Mutating a minibinder against a winged helix-turn-helix transcriptional regulator

The starting design was a 93-residue minibinder with four helices, modelled against a winged helix-turn-helix transcriptional regulator from the Terrabacteria group (possibly a single domain of it).

Target sequence: MNMKLQNNDEIRVQIFKALADETRLEIIRMLKHVDKEISCGEVGENINISKSTASYHFKILREAGLISTRKEAQTKYVQLRLDTFETYLSHFLDSL

Starting binder sequence: DEEEEDREVISRLELILETFLDLLERSDSPPFREAISEIRRIEEAIKKMRSLEEVRRFLDSFFRSYRAENGGSNAAVIIYILYVFLISFLDDQ

Co-folded model of the target and the binder:
């Protein structure tokens, strides 16, 4: 008897770990709402967390493939990776 | 024997459910207690089932009912993520 974990299943488990946190869920809800790239500072202001706390959560979300980041000068911008949600969590964003 | 093969797949679903329970119980977000309770109920229900068709109907019905009553909560989000994973696993069998 052997659990047949495939690459997609392991990816979904990592996504679950990244989303099993109330702050990270709030970040995802906010990014869905703005529907565009915004700065890390703006995310922190909108959900009332420090920039360092936001950055910590962004790292976890980025490593799970849920957001992308882009650096321009000294500012880091973030946005949802809609392709990841469409591939592994169909209709999830609509349920938020 | 189809029933025996289905039972074997159901046993693997139980292991997946235990993995998700372990992840939630180790989380720094203790307000997911309701999601843990619901996952345990799902686990208990599928232990009694003998076919994948029965399990799929149960999961579809359970999620649909749960979302209608609890949509928007963090628990509902967790249950939906679990549902997507379980259905994807079943589709791969």
């Amino acid at each position: 008897m052997n659990m047949k974990l495939q690459n997609n299943d392991e990816i979904r488990v990592q996504i679950f770990k990244a989303l099993a946190d109330e702050t990270r869920l709030e970040i995802i809800r906010m990014l869905k709402h703005v529907d565009k790239e915004i700065s890390c500072g703006e995310v922190g202001e909108n959900i009332n967390i420090s920039k360092s706390t936001a950055s910590y959560h962004f790292k976890i979300l980025r490593e799970a493939g849920l957001i992308s980041t882009r650096k321009e000068a000294q500012t880091k911008y973030v946005q949802l990776r809609l392709d990841t949600f469409e591939t592994y969590l169909s209709h999830f964003l609509d349920s938020l | 024997d189809e029933e025996e093969e289905d039972r074997e797949v159901i046993s693997r679903l139980e292991l997946i459910l235990e993995t998700f329970l372990d992840l939630l119980e180790r989380s720094d977000s203790p307000p997911f207690r309701e999601a843990i309770s619901e996952i345990r109920r799902i686990e208990e229900a599928i232990k009694k089932m003998r076919s994948l068709e029965e399990v799929r109907r149960f999961l579809d019905s359970f999620f649909r009912s749960y979302r209608a009553e609890n949509g928007g909560s963090n628990a509902a989000v967790i249950i939906y993520i679990l549902y997507v994973f379980l259905i994807s696993f079943l589709d791969d069998q």

Binder helix 4 lay along a hydrophobic surface that included target Phe16, Leu19, Leu25, Leu89 and Phe92, with hydrogen bonds to target Arg29 and Arg12 at either end. Helix 1 covered target Val13, Phe16 and Lys17, and the start of helix 2 met target Ala20 to Glu22.

All structures and effects here were computed rather than measured, with each outcome reflecting how a structure predictor rated the interface. Each design was built on the best one so far, called the reference, and compared with it.

1. Ser88→Trp replaced a helix 4 serine that hydrogen-bonded to target Arg12. Predicted affinity was far lower, and the model could not place the binder reliably. The indole probably cost the hydrogen bond and was too bulky for the site.

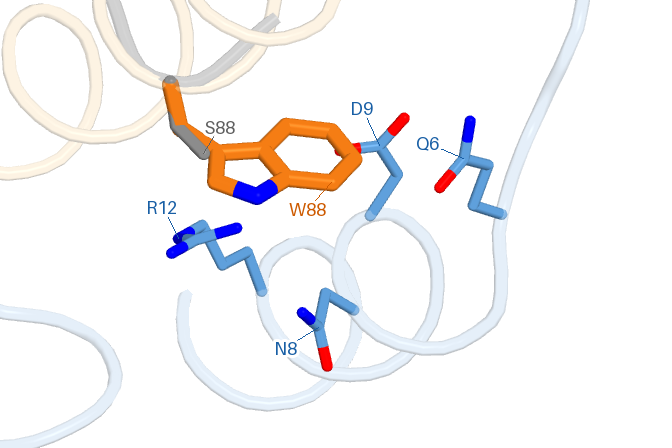
Ser88→Trp overlaid on the reference pose, with the old side chain gray, the new one orange, and target Gln6, Asn8, Asp9 and Arg12 blue. These views use one predicted model apiece and draw its polar contacts as dashes; the discussion ignores those that don't recur across predictions.

2. Glu8→Leu, Gly72→Arg and Ile81→Asn came together. Glu8 grazed target Met1, the backbone of loop residue Gly72 hydrogen-bonded to target Arg29, and Ile81 sat among target Phe16, Leu19, Leu89 and Phe92. The design ranked far worse and had no dependable pose. A polar amide in that hydrophobic cluster is a plausible cause, though it was not tested alone.

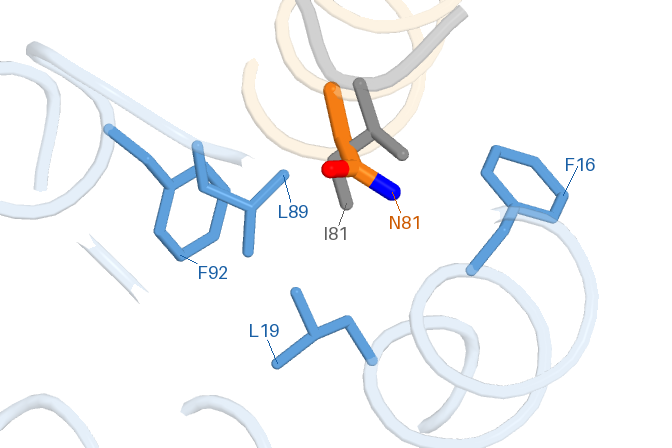
Ile81→Asn with target Phe16, Leu19, Leu89 and Phe92.

3. Val77→Glu and Phe85→Ser altered helix 4, where Val77 touched target Leu25, Phe92 and Leu96, and Phe85 touched target Asp9, Arg12 and Val13. The modelled interaction got much weaker, leaving the placement uncertain. Either mutation could have disrupted nonpolar packing.

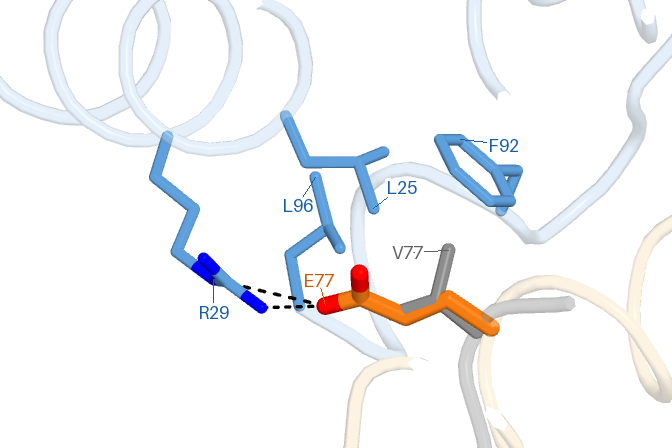
Val77→Glu with target Leu25, Arg29, Phe92 and Leu96.

4. Pro31→Ala changed a residue at the start of helix 2 that rested on target Glu22. The design ranked better and became the reference. Ala31 kept that contact, while binder Phe85 shifted from target Asp9 and Val13 to Ile15, Phe16 and Leu89. Removing the rigid proline may have let the binder settle onto the hydrophobic surface.

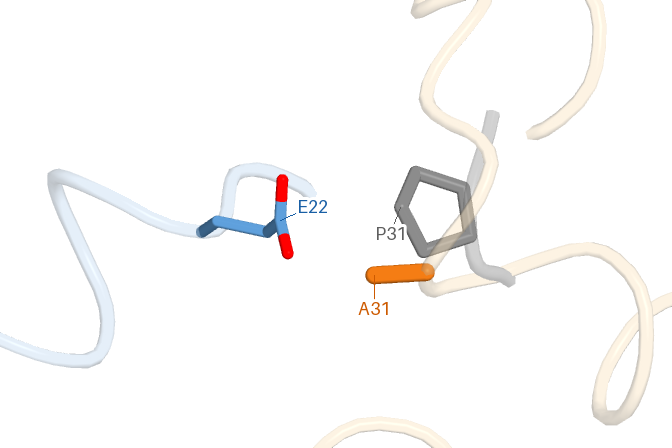
Pro31→Ala beside target Glu22.

5. Ile78→Lys replaced a helix 4 side chain lying against target Phe16 and Ala20. By the model, this design was far less likely to bind, and no clear pose emerged. Burying a charge against nonpolar residues was the likely penalty.

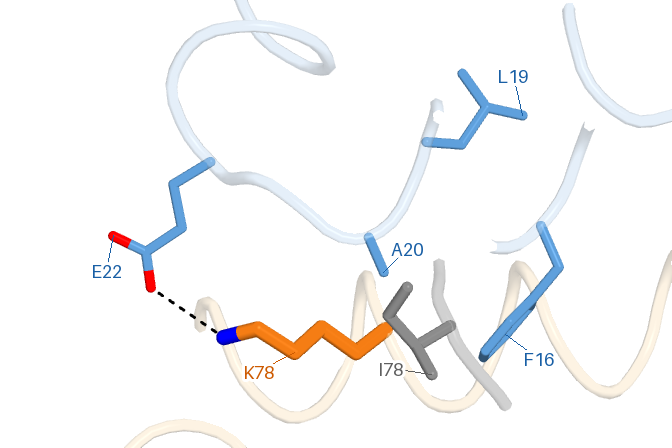
Ile78→Lys with target Phe16, Leu19, Ala20 and Glu22.

6. Phe85→Glu removed the ring that now contacted target Arg12, Ile15, Phe16 and Leu89. The result was expected to be a much weaker binder, with no trustworthy geometry. Glutamate can pair with arginine, but the other neighbours probably made the site too hydrophobic for it.

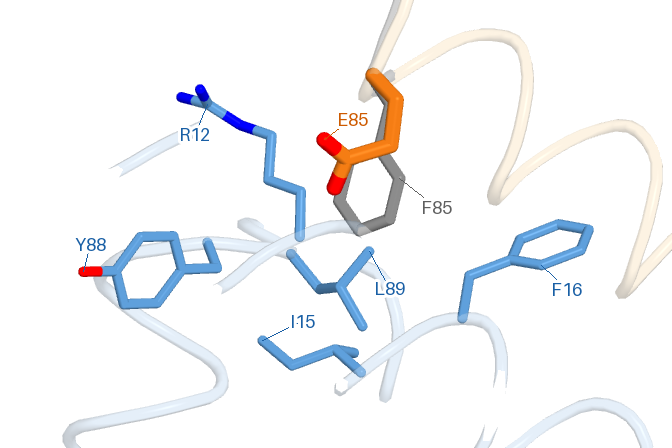
Phe85→Glu overlaid on the reference pose, with target Arg12, Ile15, Phe16 and Leu89.

7. Phe32→His changed the helix 2 ring covering target Ala20, Asp21 and Leu25. Predicted affinity fell sharply, and the new contacts could not be assigned. The smaller, more polar imidazole presumably covered this patch poorly.

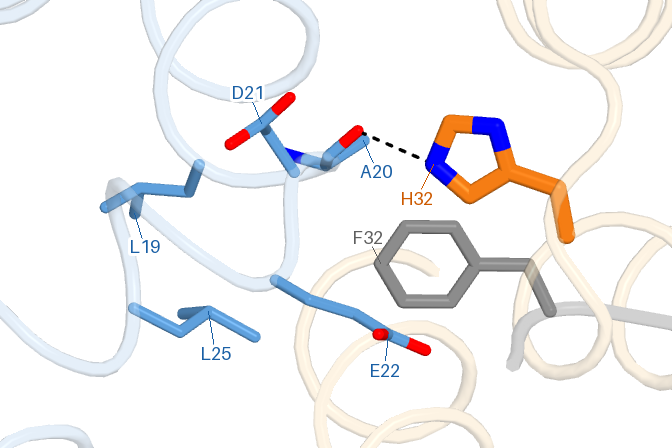
Phe32→His with target Ala20, Asp21, Glu22 and Leu25.

8. Phe85→Asn returned to the position facing target Arg12, Ile15, Phe16 and Leu89. It ranked far worse, without a convincing pose. Since a neutral amide fared like glutamate, lost hydrophobic packing seems a better explanation than charge alone.

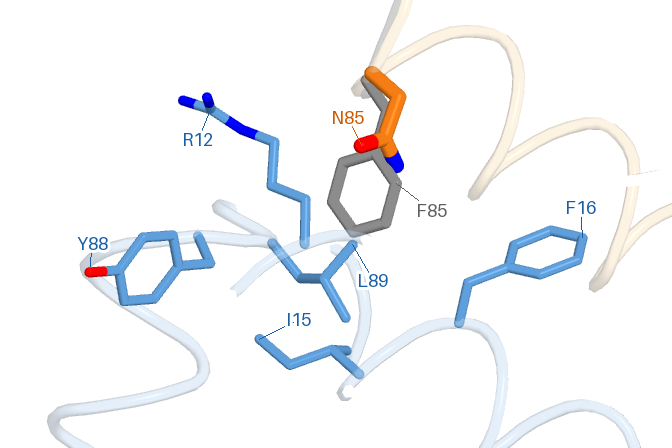
Phe85→Asn overlaid on the reference pose, with target Arg12, Ile15, Phe16 and Leu89.

9. Ser88→Thr added a methyl group to the serine bonded to target Arg12. The modelled interaction became much weaker. Thr88 still touched that arginine but lost the hydrogen bond, and binder Phe32 and Asn74 came off target Leu25, although some contacts formed elsewhere. Taken with the tryptophan result, this suggests the site needs a small, precisely placed hydroxyl.

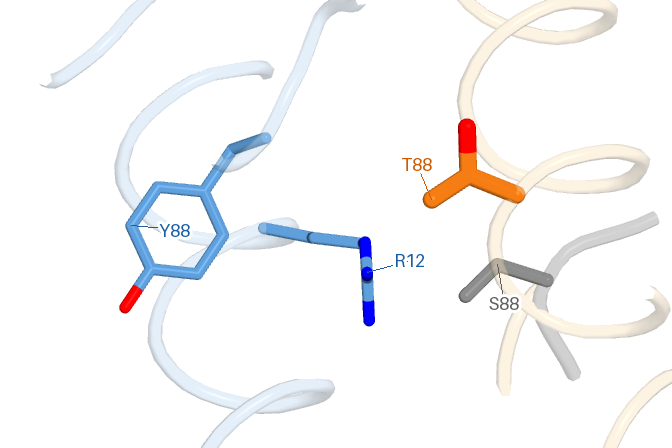
Ser88→Thr with target Arg12 and Tyr88.

10. Leu24→Ala, Ser27→Ala and Asp92→His were combined. In helix 1, Leu24 leaned on target Phe16 and Ser27 brushed target Ala20, while Asp92 in helix 4 just reached target Arg12. Binding was far less likely by the model, which found no reliable arrangement. Less cover for target Phe16 or the loss of an acid near the arginine could each have contributed.

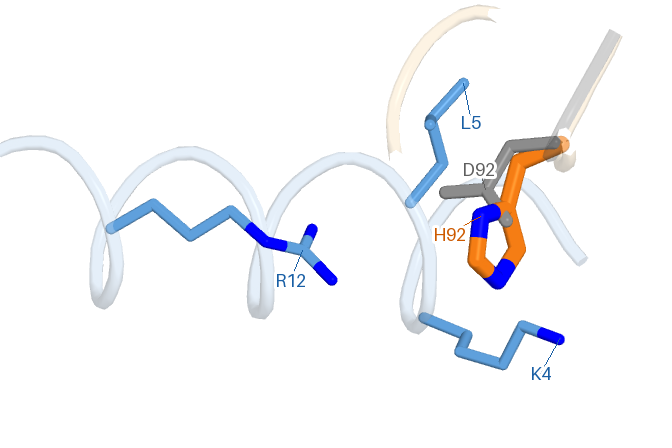
Asp92→His overlaid on the reference pose, with target Lys4, Leu5 and Arg12.

11. Phe85→Leu put an aliphatic side chain where the ring met target Arg12, Ile15, Phe16 and Leu89. Predicted affinity was higher, and the mutation was carried forward. Leu85 kept those partners and added target Tyr88, while binder Arg12 gained a salt bridge to target Asp9 and a hydrogen bond to target Gln6. Leucine probably fitted better while preserving the hydrophobicity that the polar replacements lacked.

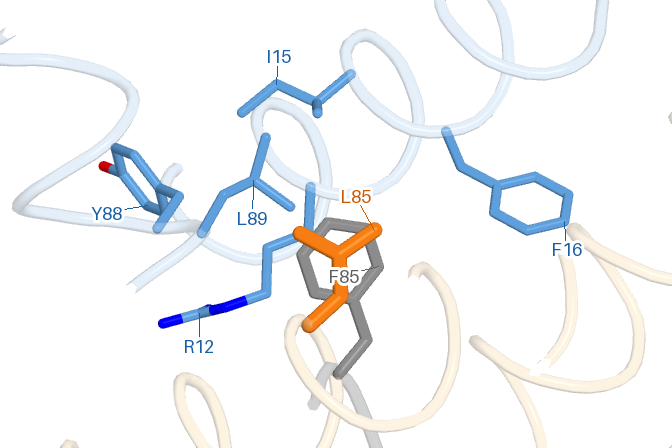
Phe85→Leu with target Arg12, Ile15, Phe16, Tyr88 and Leu89.

12. Ile16→Leu and Leu23→Ile swapped isomers in helix 1, at positions touching target Asp9 and Lys17 respectively. This design was expected to be a stronger binder and became the reference. Leu16 only skimmed the target, but Ile23 reached target Phe16 as well as Lys17, and binder Asn74 regained contacts with target Leu25 and Arg29. Better packing around target Phe16 may explain the gain, though neither mutation was isolated.

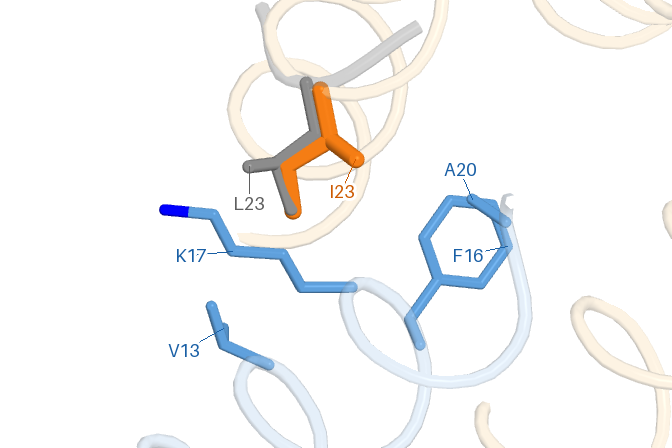
Leu23→Ile with target Val13, Phe16, Lys17 and Ala20.

13. Val84→Asn and Asp92→Tyr were paired in helix 4. Val84 touched target Leu89 and Ser90, while Asp92 now hydrogen-bonded to target Asn8 and formed a salt bridge with target Arg12. Predicted affinity was about unchanged, so the reference stayed. Asn84 met target Leu89, His91 and Phe92 and bonded to the histidine's backbone, whereas Tyr92 merely rested on target Asn8. Gains and losses may have cancelled.

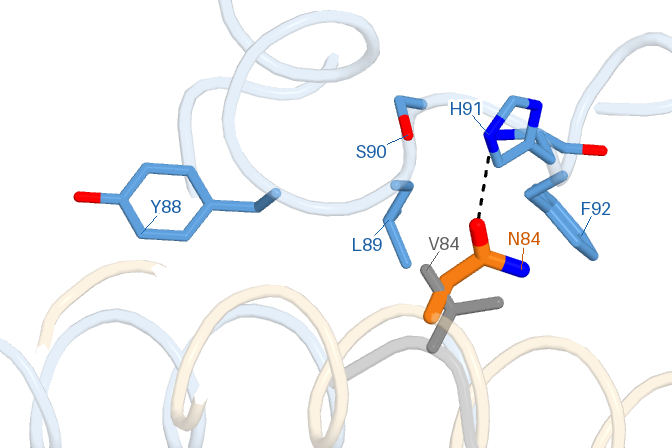
Val84→Asn with target Leu89, Ser90, His91 and Phe92.

14. Asp92→Glu lengthened the acid that engaged target Asn8 and Arg12. It ranked about the same and was not kept. Glu92 preserved both interactions but lay near the like charge of target Asp9, so the extra reach apparently offered no net benefit.

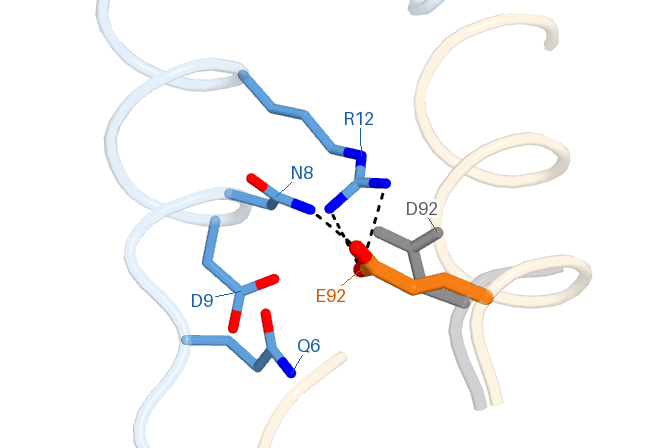
Asp92→Glu with target Gln6, Asn8, Asp9 and Arg12.

15. Phe20→Val shortened a helix 1 residue spanning target Val13 and Phe16. The modelled interaction got weaker. Val20 reached only target Phe16, and binder Ile23 lost contact with that ring. Valine was probably too small to fill the space.

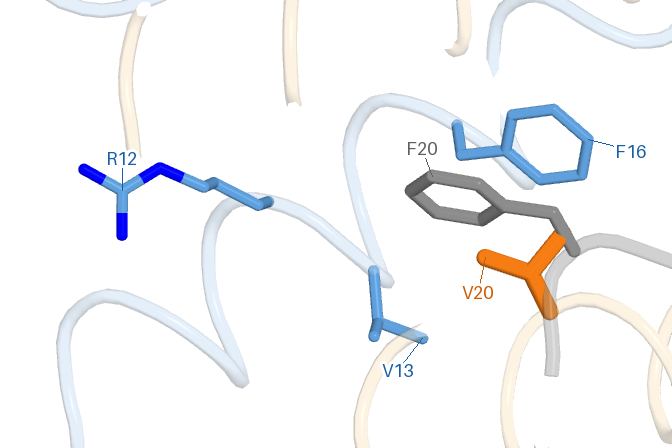
Phe20→Val with target Arg12, Val13 and Phe16.

16. Leu16→His, Leu24→Trp and Val84→Leu were made together. Leu16 lightly touched target Asp9, Arg12 and Val13, Leu24 met target Phe16, and Val84 met target Leu89 and Ser90. The design ranked worse. His16 lay against target Asp9, Trp24 against target Phe16, and Leu84 against target Leu89 and Phe92. Binder Ile81 lost target Phe16, perhaps through crowding by the tryptophan, but the effects could not be separated.

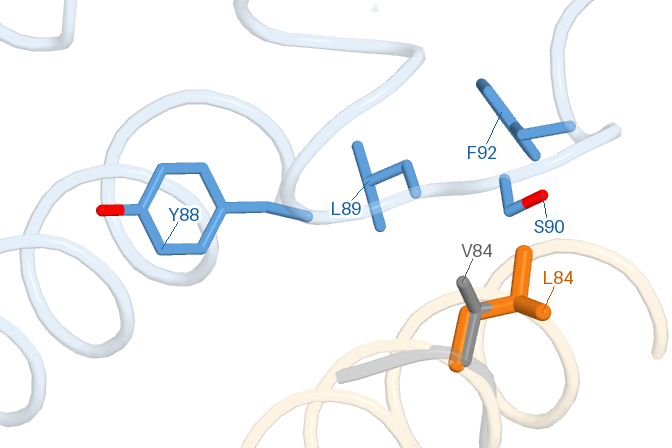
Val84→Leu with target Tyr88, Leu89, Ser90 and Phe92.

17. Arg12→Ile, Phe20→Tyr and Arg67→His changed binder helices 1 and 3. Binder Arg12 had a salt bridge to target Asp9, Phe20 covered target Val13 and Phe16, and Arg67 grazed target Ser95. Predicted affinity was lower. Tyr20 kept the ring's contacts, but Ile12 only brushed target Lys4, His67 had no steady partner, and binder Leu85 lost target Ile15 and Tyr88. The missing salt bridge is one possible cause.

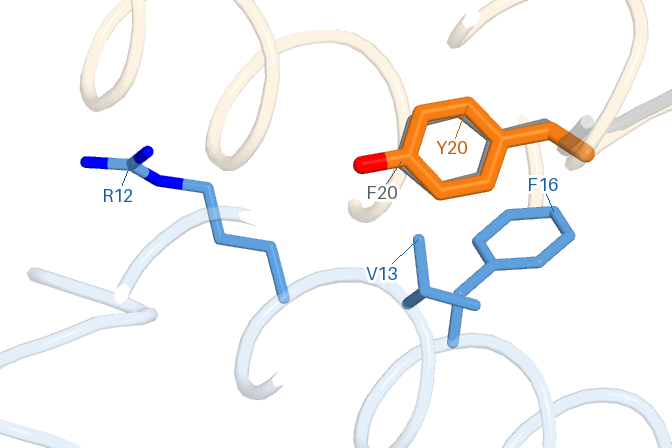
Phe20→Tyr with target Arg12, Val13 and Phe16.

18. Ser29→Thr, Tyr80→Ser and Val84→His involved a loop and helix 4. Ser29 just reached target Glu22, Tyr80 lay on target Phe92 and Ser95, and Val84 on target Leu89 and Ser90. The model rated this design more likely to bind, and it became the reference. Thr29 and binder Phe32 both settled against target Glu22, Ser80 kept target Phe92, and His84 met target Leu89 and Phe92. Asn84 and Leu84 had also reached target Phe92 in designs that did not improve, so that contact alone does not explain the gain.

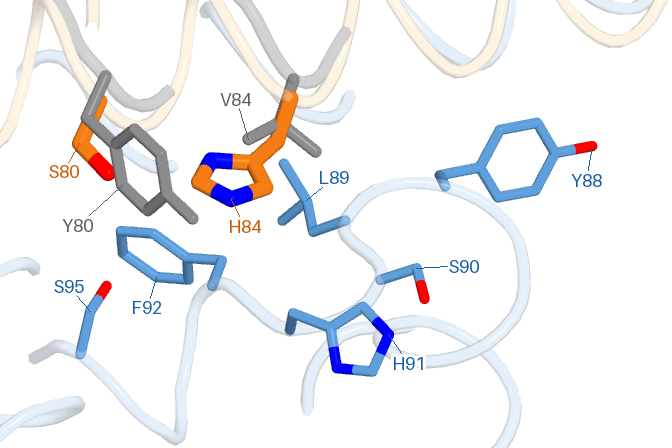
Val84→His and Tyr80→Ser with target Leu89, Ser90, His91, Phe92 and Ser95.

Design 18 was the best overall, ranking far better than the start and having a confidently predicted interface. It carried Ile16→Leu, Leu23→Ile, Ser29→Thr, Pro31→Ala, Tyr80→Ser, Val84→His and Phe85→Leu.

Final binder sequence: DEEEEDREVISRLELLLETFLDILERSDTPAFREAISEIRRIEEAIKKMRSLEEVRRFLDSFFRSYRAENGGSNAAVIISILYHLLISFLDDQ

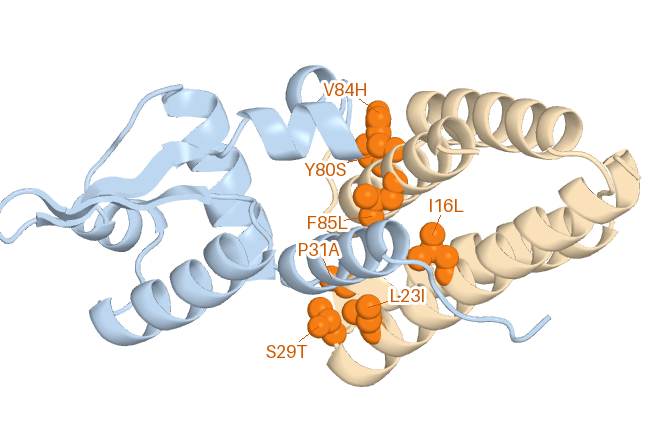
The final complex, with the target pale blue, the binder pale orange, and side chains that differ from the start as orange spheres.

For this target, the predictions favored a hydrophobic binder face built around target Phe16 and extending to target Leu25, Leu89 and Phe92. Binder Val77, Ile78, Ile81 and Leu85 supplied its centre, with leucine preferred to phenylalanine at 85. Binder Ile23, Leu24 and phenylalanines at 20 and 32 flanked it, and alanine was preferred to proline at 31.

At the rim, the favored designs kept binder Ser88 and an acid at 92 facing target Arg12, binder Arg12 facing target Asp9, and binder Asn74 facing target Arg29. Binder positions 80, 84 and 92 allowed some variety, including polar side chains. The predictions argued against charged or polar residues in the hydrophobic face, most clearly at 32, 78 and 85, against shrinking Phe20, and against enlarging Ser88 even by a methyl group.